Antibody edits against an MmcQ/YjbR family protein

The starting design is an antibody Fv that sits mainly on the loops of its target, an MmcQ/YjbR family DNA-binding protein from Bacteroidota. Nothing here is measured in a lab: every structure and outcome is computed.

Target: MDIEKFRLFCLSLPDTDEGMPFQGFFLNSRSILVFYVHSKMFCLLDIDNFESCTIKCHTDKIEELKDKYLAVANPFNLSKKHWISVGFDKDLSDEKILKLVEDSYELVKKNPKKN

Starting design: VH: EVQLVESGGGLVQPGGSLRLSCAASGFTFSNYTMNWVRQAPGKGLEWVGEIPPYALDGTTHYAESVKGRFTISRDDSKNSLYLQMNSLKTEDTAVYYCARIHSLGSLGTDPNARVEPWGQGTTVTVSS VL: DIVMTQTPLSLSVTPGQPASISCKSSQSLRVFAGSIMLNWVLQKPGQSPQRLIYEVSNRDSGVPDRFSGSGSGTDFTLKISRVEAEDVGVYYCMQHEDLVTFGQGTKLEIK

Here is the predicted structure of the unmutated complex.
Amino acid sequence: MDIEKFRLFCLSLPDTDEGMPFQGFFLNSRSILVFYVHSKMFCLLDIDNFESCTIKCHTDKIEELKDKYLAVANPFNLSKKHWISVGFDKDLSDEKILKLVEDSYELVKKNPKKN
Amino acid sequence: EVQLVESGGGLVQPGGSLRLSCAASGFTFSNYTMNWVRQAPGKGLEWVGEIPPYALDGTTHYAESVKGRFTISRDDSKNSLYLQMNSLKTEDTAVYYCARIHSLGSLGTDPNARVEPWGQGTTVTVSS
Amino acid sequence: DIVMTQTPLSLSVTPGQPASISCKSSQSLRVFAGSIMLNWVLQKPGQSPQRLIYEVSNRDSGVPDRFSGSGSGTDFTLKISRVEAEDVGVYYCMQHEDLVTFGQGTKLEIK
């Protein structure tokens, strides 16, 4: 996966934005790029160690994807009910990874507020 | 300065209910994951659960010992965190703390974002 | 869940002597953005818990340099080079990579 291709794909989706919100949380936290739709996160990316992305996923599909693909794993420090890690250059093609990113975008875009 | 103040503790009978509150100040409360942690008399610290910002979907998580009985909520307009405790058991007797624990499920860039404050605690006693 | 196991559970130390507390996680704690989500928390007698060390080895503000943390993977250590009377309390390791879990605590007392 090419990092600039990945970044441009995320930003090509309507009403998206990017930022680095973790700069105050980790000692050396300038490497995490986050993509937003309507101010909600749909993809997280470590740009210094570009090996995976973290995306939102339908709860009912998570275990199937993790069972089927080596590339799909539990997220770091986010809800395992709603998020997955997707490794690059493993058993998922770049095209399939970008489709999963687009699915995350659609899921977050449609998500109503929780109380 | 960042402050967390718990209230609502007291004496309650087994099977009863109680609601704890945590008042926050000194930071943009709506941007942070908030946590409840408890400590039974003479015992260690036990994480109870968390609530991330609503902007990050607000999905709560709970320790297995309290799932289905406890509900965490927040009111960002009041800078307040809540713990609703139902079907209380004697083993729920503890001091309950609210805490801001550093998390990716937080959006904050406040100057104090790396600070992890704890409240003073509020005591819950579940006894006949 | 990631289980955190501390040893020893109790220490009695002569003032001026060193102390060491071990913390083991049931699974390797990952590096994310150059950080490992492993903290040390101190609860002094009659007080609320307070963070002492964050991200394995970083002292919080006001923590004396006689406190040091180290480790990676599953093995983490808190060391006090010269124990003082004010160091009395219960020390907890905690992880916050996947939810939050605490070790059992290590009670430090002065001989």

Numbering runs sequentially along each chain, not by an antibody scheme. CDR-H3 and CDR-L1 lie against target F22, F25, F26 and F76. CDR-L3 meets target N77 and K80, while CDR-H2 reaches target M41. Each mutant is made from the working design, the best so far, and compared with it.

Problem. Heavy-chain G108 grazes target P21 and F25. Light-chain E97 rests on target F76 and shares a backbone hydrogen bond with N77. What does G108Q + E97A do?

Solution. Computed binding goes down, so neither edit is kept. The mutant has no reliable pose, and the two effects cannot be separated.

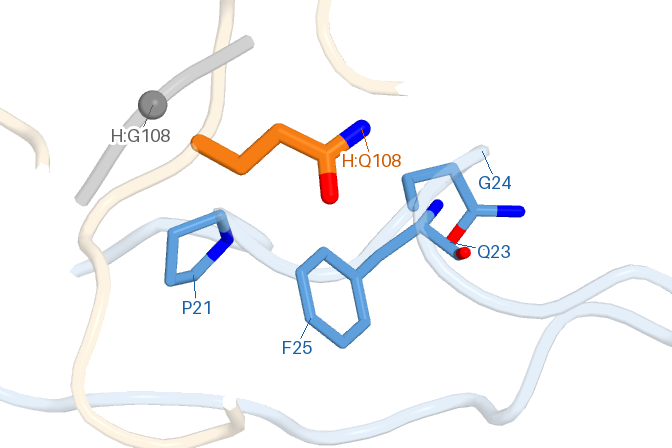
Heavy-chain G108Q near target P21, Q23, G24 and F25, with the old side chain gray, the new one orange and target residues blue. Each close-up shows one of several predicted models, with close polar atoms joined by dashes; a bond that most other predictions lack is treated as absent in the text.

Problem. Light-chain R30 hydrogen-bonds to the backbone of target P75 and leans on F76. How does R30Q fare?

Solution. It is expected to hurt and is dropped. Its placement is uncertain, but the shorter, neutral glutamine may be unable to make both contacts.

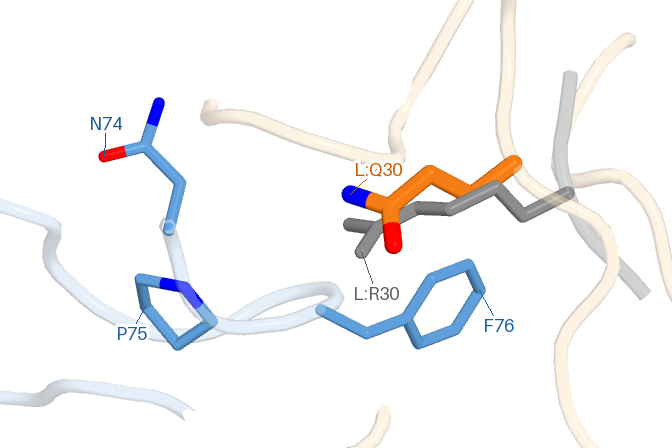
Light-chain R30Q beside target N74, P75 and F76.

Problem. Heavy-chain S106 sits against target F25. What follows from S106L?

Solution. This mutant is expected to be a weaker binder, so serine stays. No dependable pose emerges; leucine may be too bulky here.

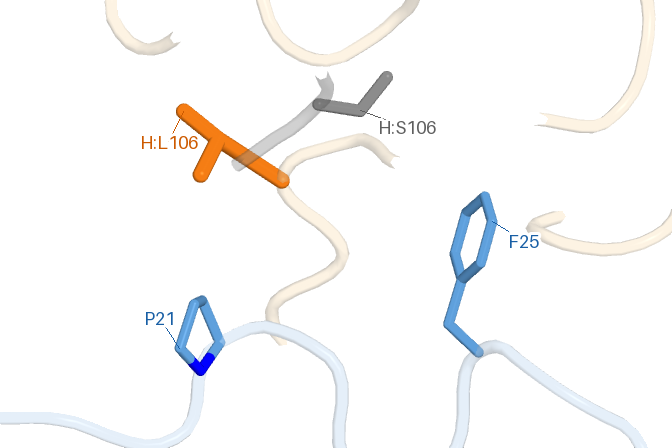
Heavy-chain S106L with target P21 and F25.

Problem. Heavy-chain G105 brushes target N77 and L78. What is the effect of G105N?

Solution. Computed binding is about the same, and glycine remains. Asparagine settles against target L78, but contacts with target G24, F25 and K114 are lost elsewhere, perhaps offsetting that gain.

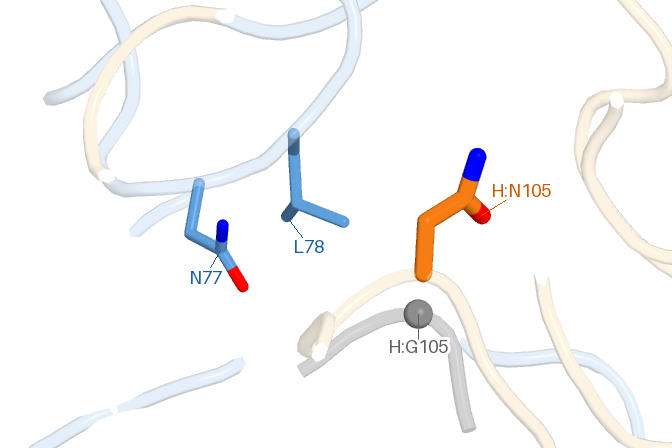
Heavy-chain G105N near target N77 and L78.

Problem. Light-chain F32 lies against target I32 and F76. What happens with F32A?

Solution. The edit is computed to be unfavorable and is discarded. The pose is unresolved, but alanine is probably too small to span these hydrophobic residues.

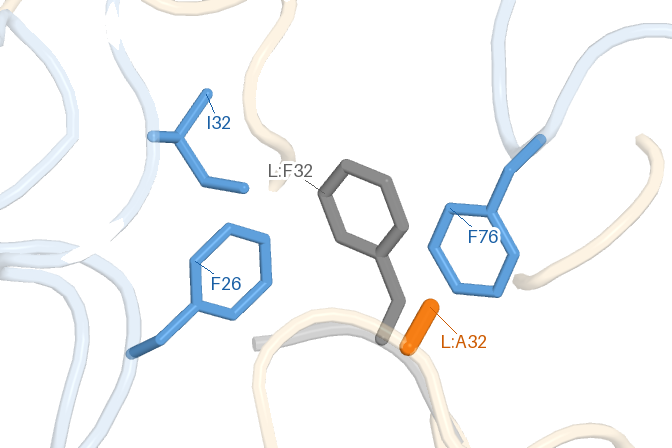
Light-chain F32A, overlaid on the working design's pose, with target F26, I32 and F76.

Problem. At that same contact with target I32 and F76, what does light-chain F32M do?

Solution. Computed binding holds roughly level, and phenylalanine stays. Methionine reaches both residues, suggesting that hydrophobic bulk matters more here than an aromatic ring.

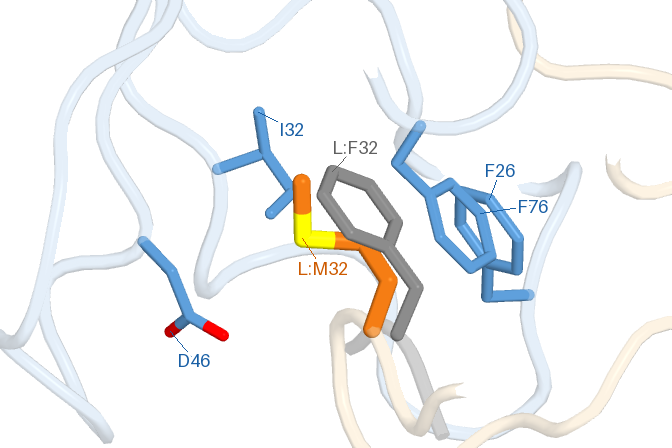
Light-chain F32M among target F26, I32, D46 and F76.

Problem. Heavy-chain G108 has only glancing contact with target P21 and F25. How does G108P fare?

Solution. Computed binding goes up, and G108P joins the working design. Proline nestles against target F22 and F25. Its ring likely offers these aromatics a nonpolar surface while stiffening the loop.

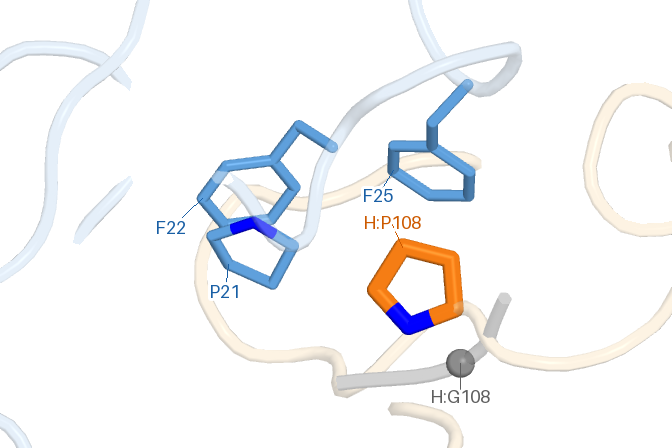
Heavy-chain G108P beside target P21, F22 and F25.

Problem. Heavy-chain Y32 now just skims target F25, and heavy-chain S103 lightly touches target F22, F25 and N77. What comes of Y32N + S103M?

Solution. The pair is expected to hurt greatly and is dropped. There is no trustworthy pose, and such faint original contacts do not explain the loss or single out either edit.

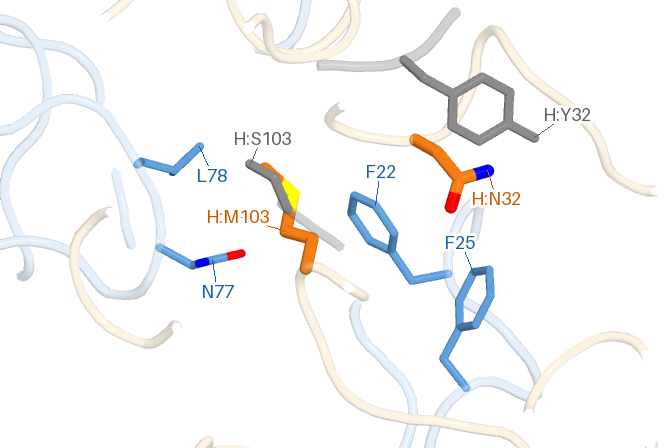
Heavy-chain Y32N + S103M with target F22, F25, N77 and L78.

Problem. Heavy-chain R114 hydrogen-bonds to the target backbone at G24 and F26 and rests on L27. Light-chain A33 touches target I32, and its backbone hydrogen-bonds to target N28 and D46. What does R114N + A33K do?

Solution. Computed binding goes down sharply, and neither edit is kept. The pose is uncertain. Asparagine may lack arginine's reach, lysine may crowd alanine's niche, or both.

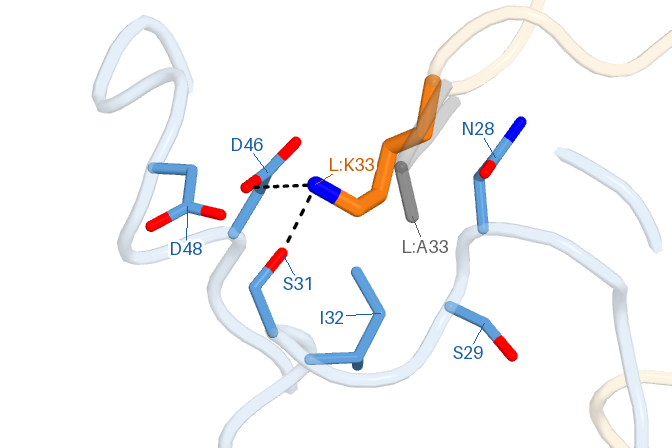
Light-chain A33K near target N28, I32 and D46.

Problem. Heavy-chain P108 lies against target F22 and F25. What is the effect of P108V?

Solution. Valine is computed to be unfavorable, so proline stays. It touches target F25 but misses F22, suggesting that proline's shape or rigidity matters beyond being nonpolar.

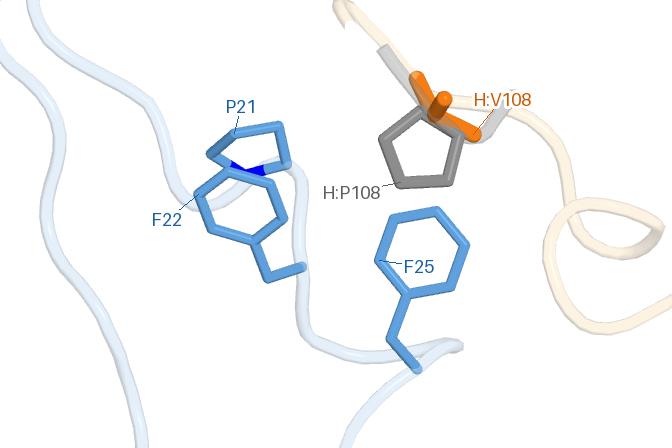
Heavy-chain P108V with target P21, F22 and F25.

Problem. Heavy-chain Y54 now has no lasting target contact, while heavy-chain H102 rests on target F25. How does Y54D + H102F fare?

Solution. This mutant is expected to be a stronger binder and becomes the working design. Heavy-chain F102 meets target F22, F25 and F26, whereas heavy-chain D54 only grazes target K40 and K113. A fuller aromatic cluster and attraction to the lysines could each contribute, but neither edit is tested alone.

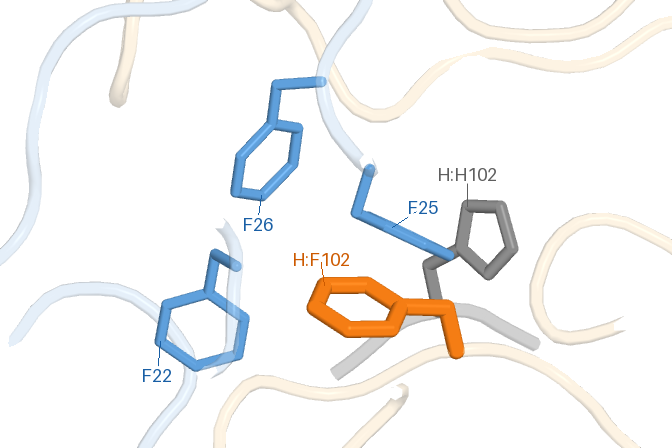
Heavy-chain H102F among target F22, F25 and F26.

Problem. Light-chain M37 contacts target F76 and N77. Light-chain E97 also touches target F76, and its backbone hydrogen-bonds to N77. What follows from M37I + E97F?

Solution. The pair is computed to be highly unfavorable and is discarded. No reliable pose is found. Either the branched isoleucine or the bulky ring might disturb the fit around this target loop.

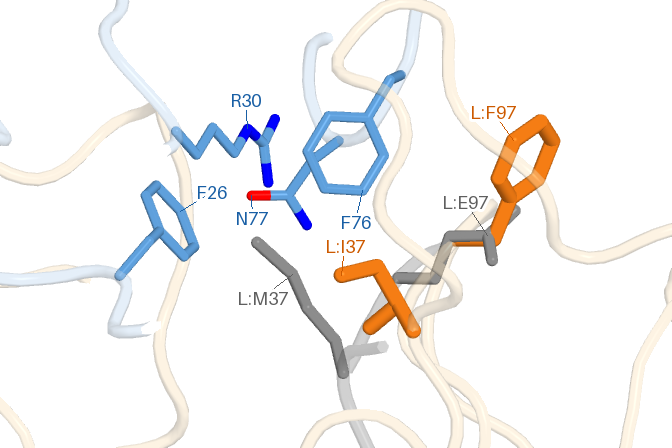
Light-chain M37I + E97F near target F26, R30, F76 and N77.

Problem. Heavy-chain L104 sits among target F22, F76, N77 and L78, with its backbone hydrogen-bonded to N77. What does L104N do?

Solution. A far weaker binder is expected, so leucine remains. Asparagine keeps most contacts but trades packing against target F76 for a hydrogen bond to its backbone. That bond probably cannot repay the cost of burying a polar amide in a largely hydrophobic pocket.

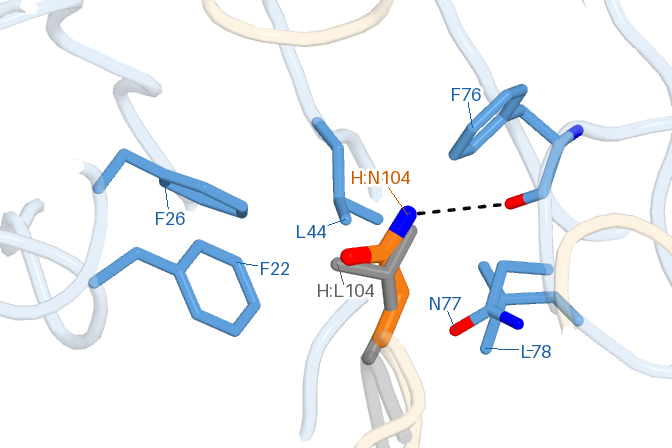
Heavy-chain L104N among target F22, F76, N77 and L78.

Problem. Heavy-chain G58 scarcely reaches target N115. What happens with G58Y?

Solution. The edit is expected to help and is kept. Tyrosine itself makes no persistent target contact. However, heavy-chain D54 gains a salt bridge and a backbone hydrogen bond to target K40, and heavy-chain A55 now touches target M41. The benefit seems indirect, perhaps through reshaping CDR-H2.

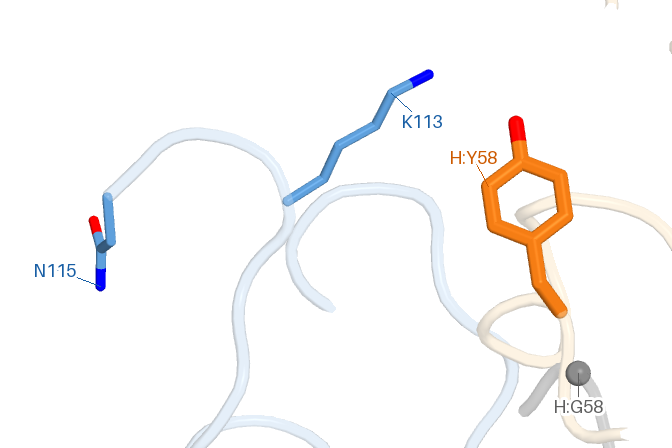
Heavy-chain G58Y with target K113 and N115.

The best design overall carries heavy-chain Y54D + G58Y + H102F + G108P. Its computed binding is far above that of the start, and its interface is confidently predicted.

Final design: VH: EVQLVESGGGLVQPGGSLRLSCAASGFTFSNYTMNWVRQAPGKGLEWVGEIPPDALDYTTHYAESVKGRFTISRDDSKNSLYLQMNSLKTEDTAVYYCARIFSLGSLPTDPNARVEPWGQGTTVTVSS VL: DIVMTQTPLSLSVTPGQPASISCKSSQSLRVFAGSIMLNWVLQKPGQSPQRLIYEVSNRDSGVPDRFSGSGSGTDFTLKISRVEAEDVGVYYCMQHEDLVTFGQGTKLEIK

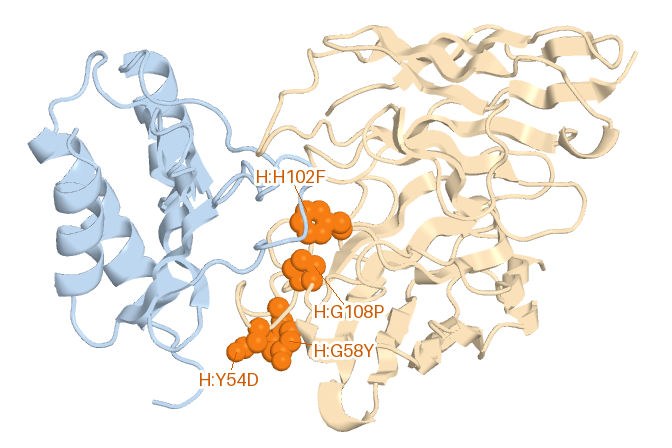
The final complex, with the target pale blue, the binder pale orange and side chains that differ from the start as orange spheres.

For this target, the predictions favor nonpolar cover for its F22, F25, F26 and F76: leucine at heavy-chain 104, proline at heavy-chain 108, and phenylalanine or methionine at light-chain 32. Heavy-chain F102 and D54 are favored as a pair, facing the aromatic patch and target K40 respectively, with heavy-chain Y58 apparently helping indirectly. The predictions also favor arginine at light-chain 30, where it reaches the target backbone.

They disfavor a polar residue at heavy-chain 104, added bulk at heavy-chain 106 and a small side chain at light-chain 32. Heavy-chain Y32, S103 and R114 and light-chain A33, M37 and E97 also look worth preserving, though that evidence comes only from paired edits.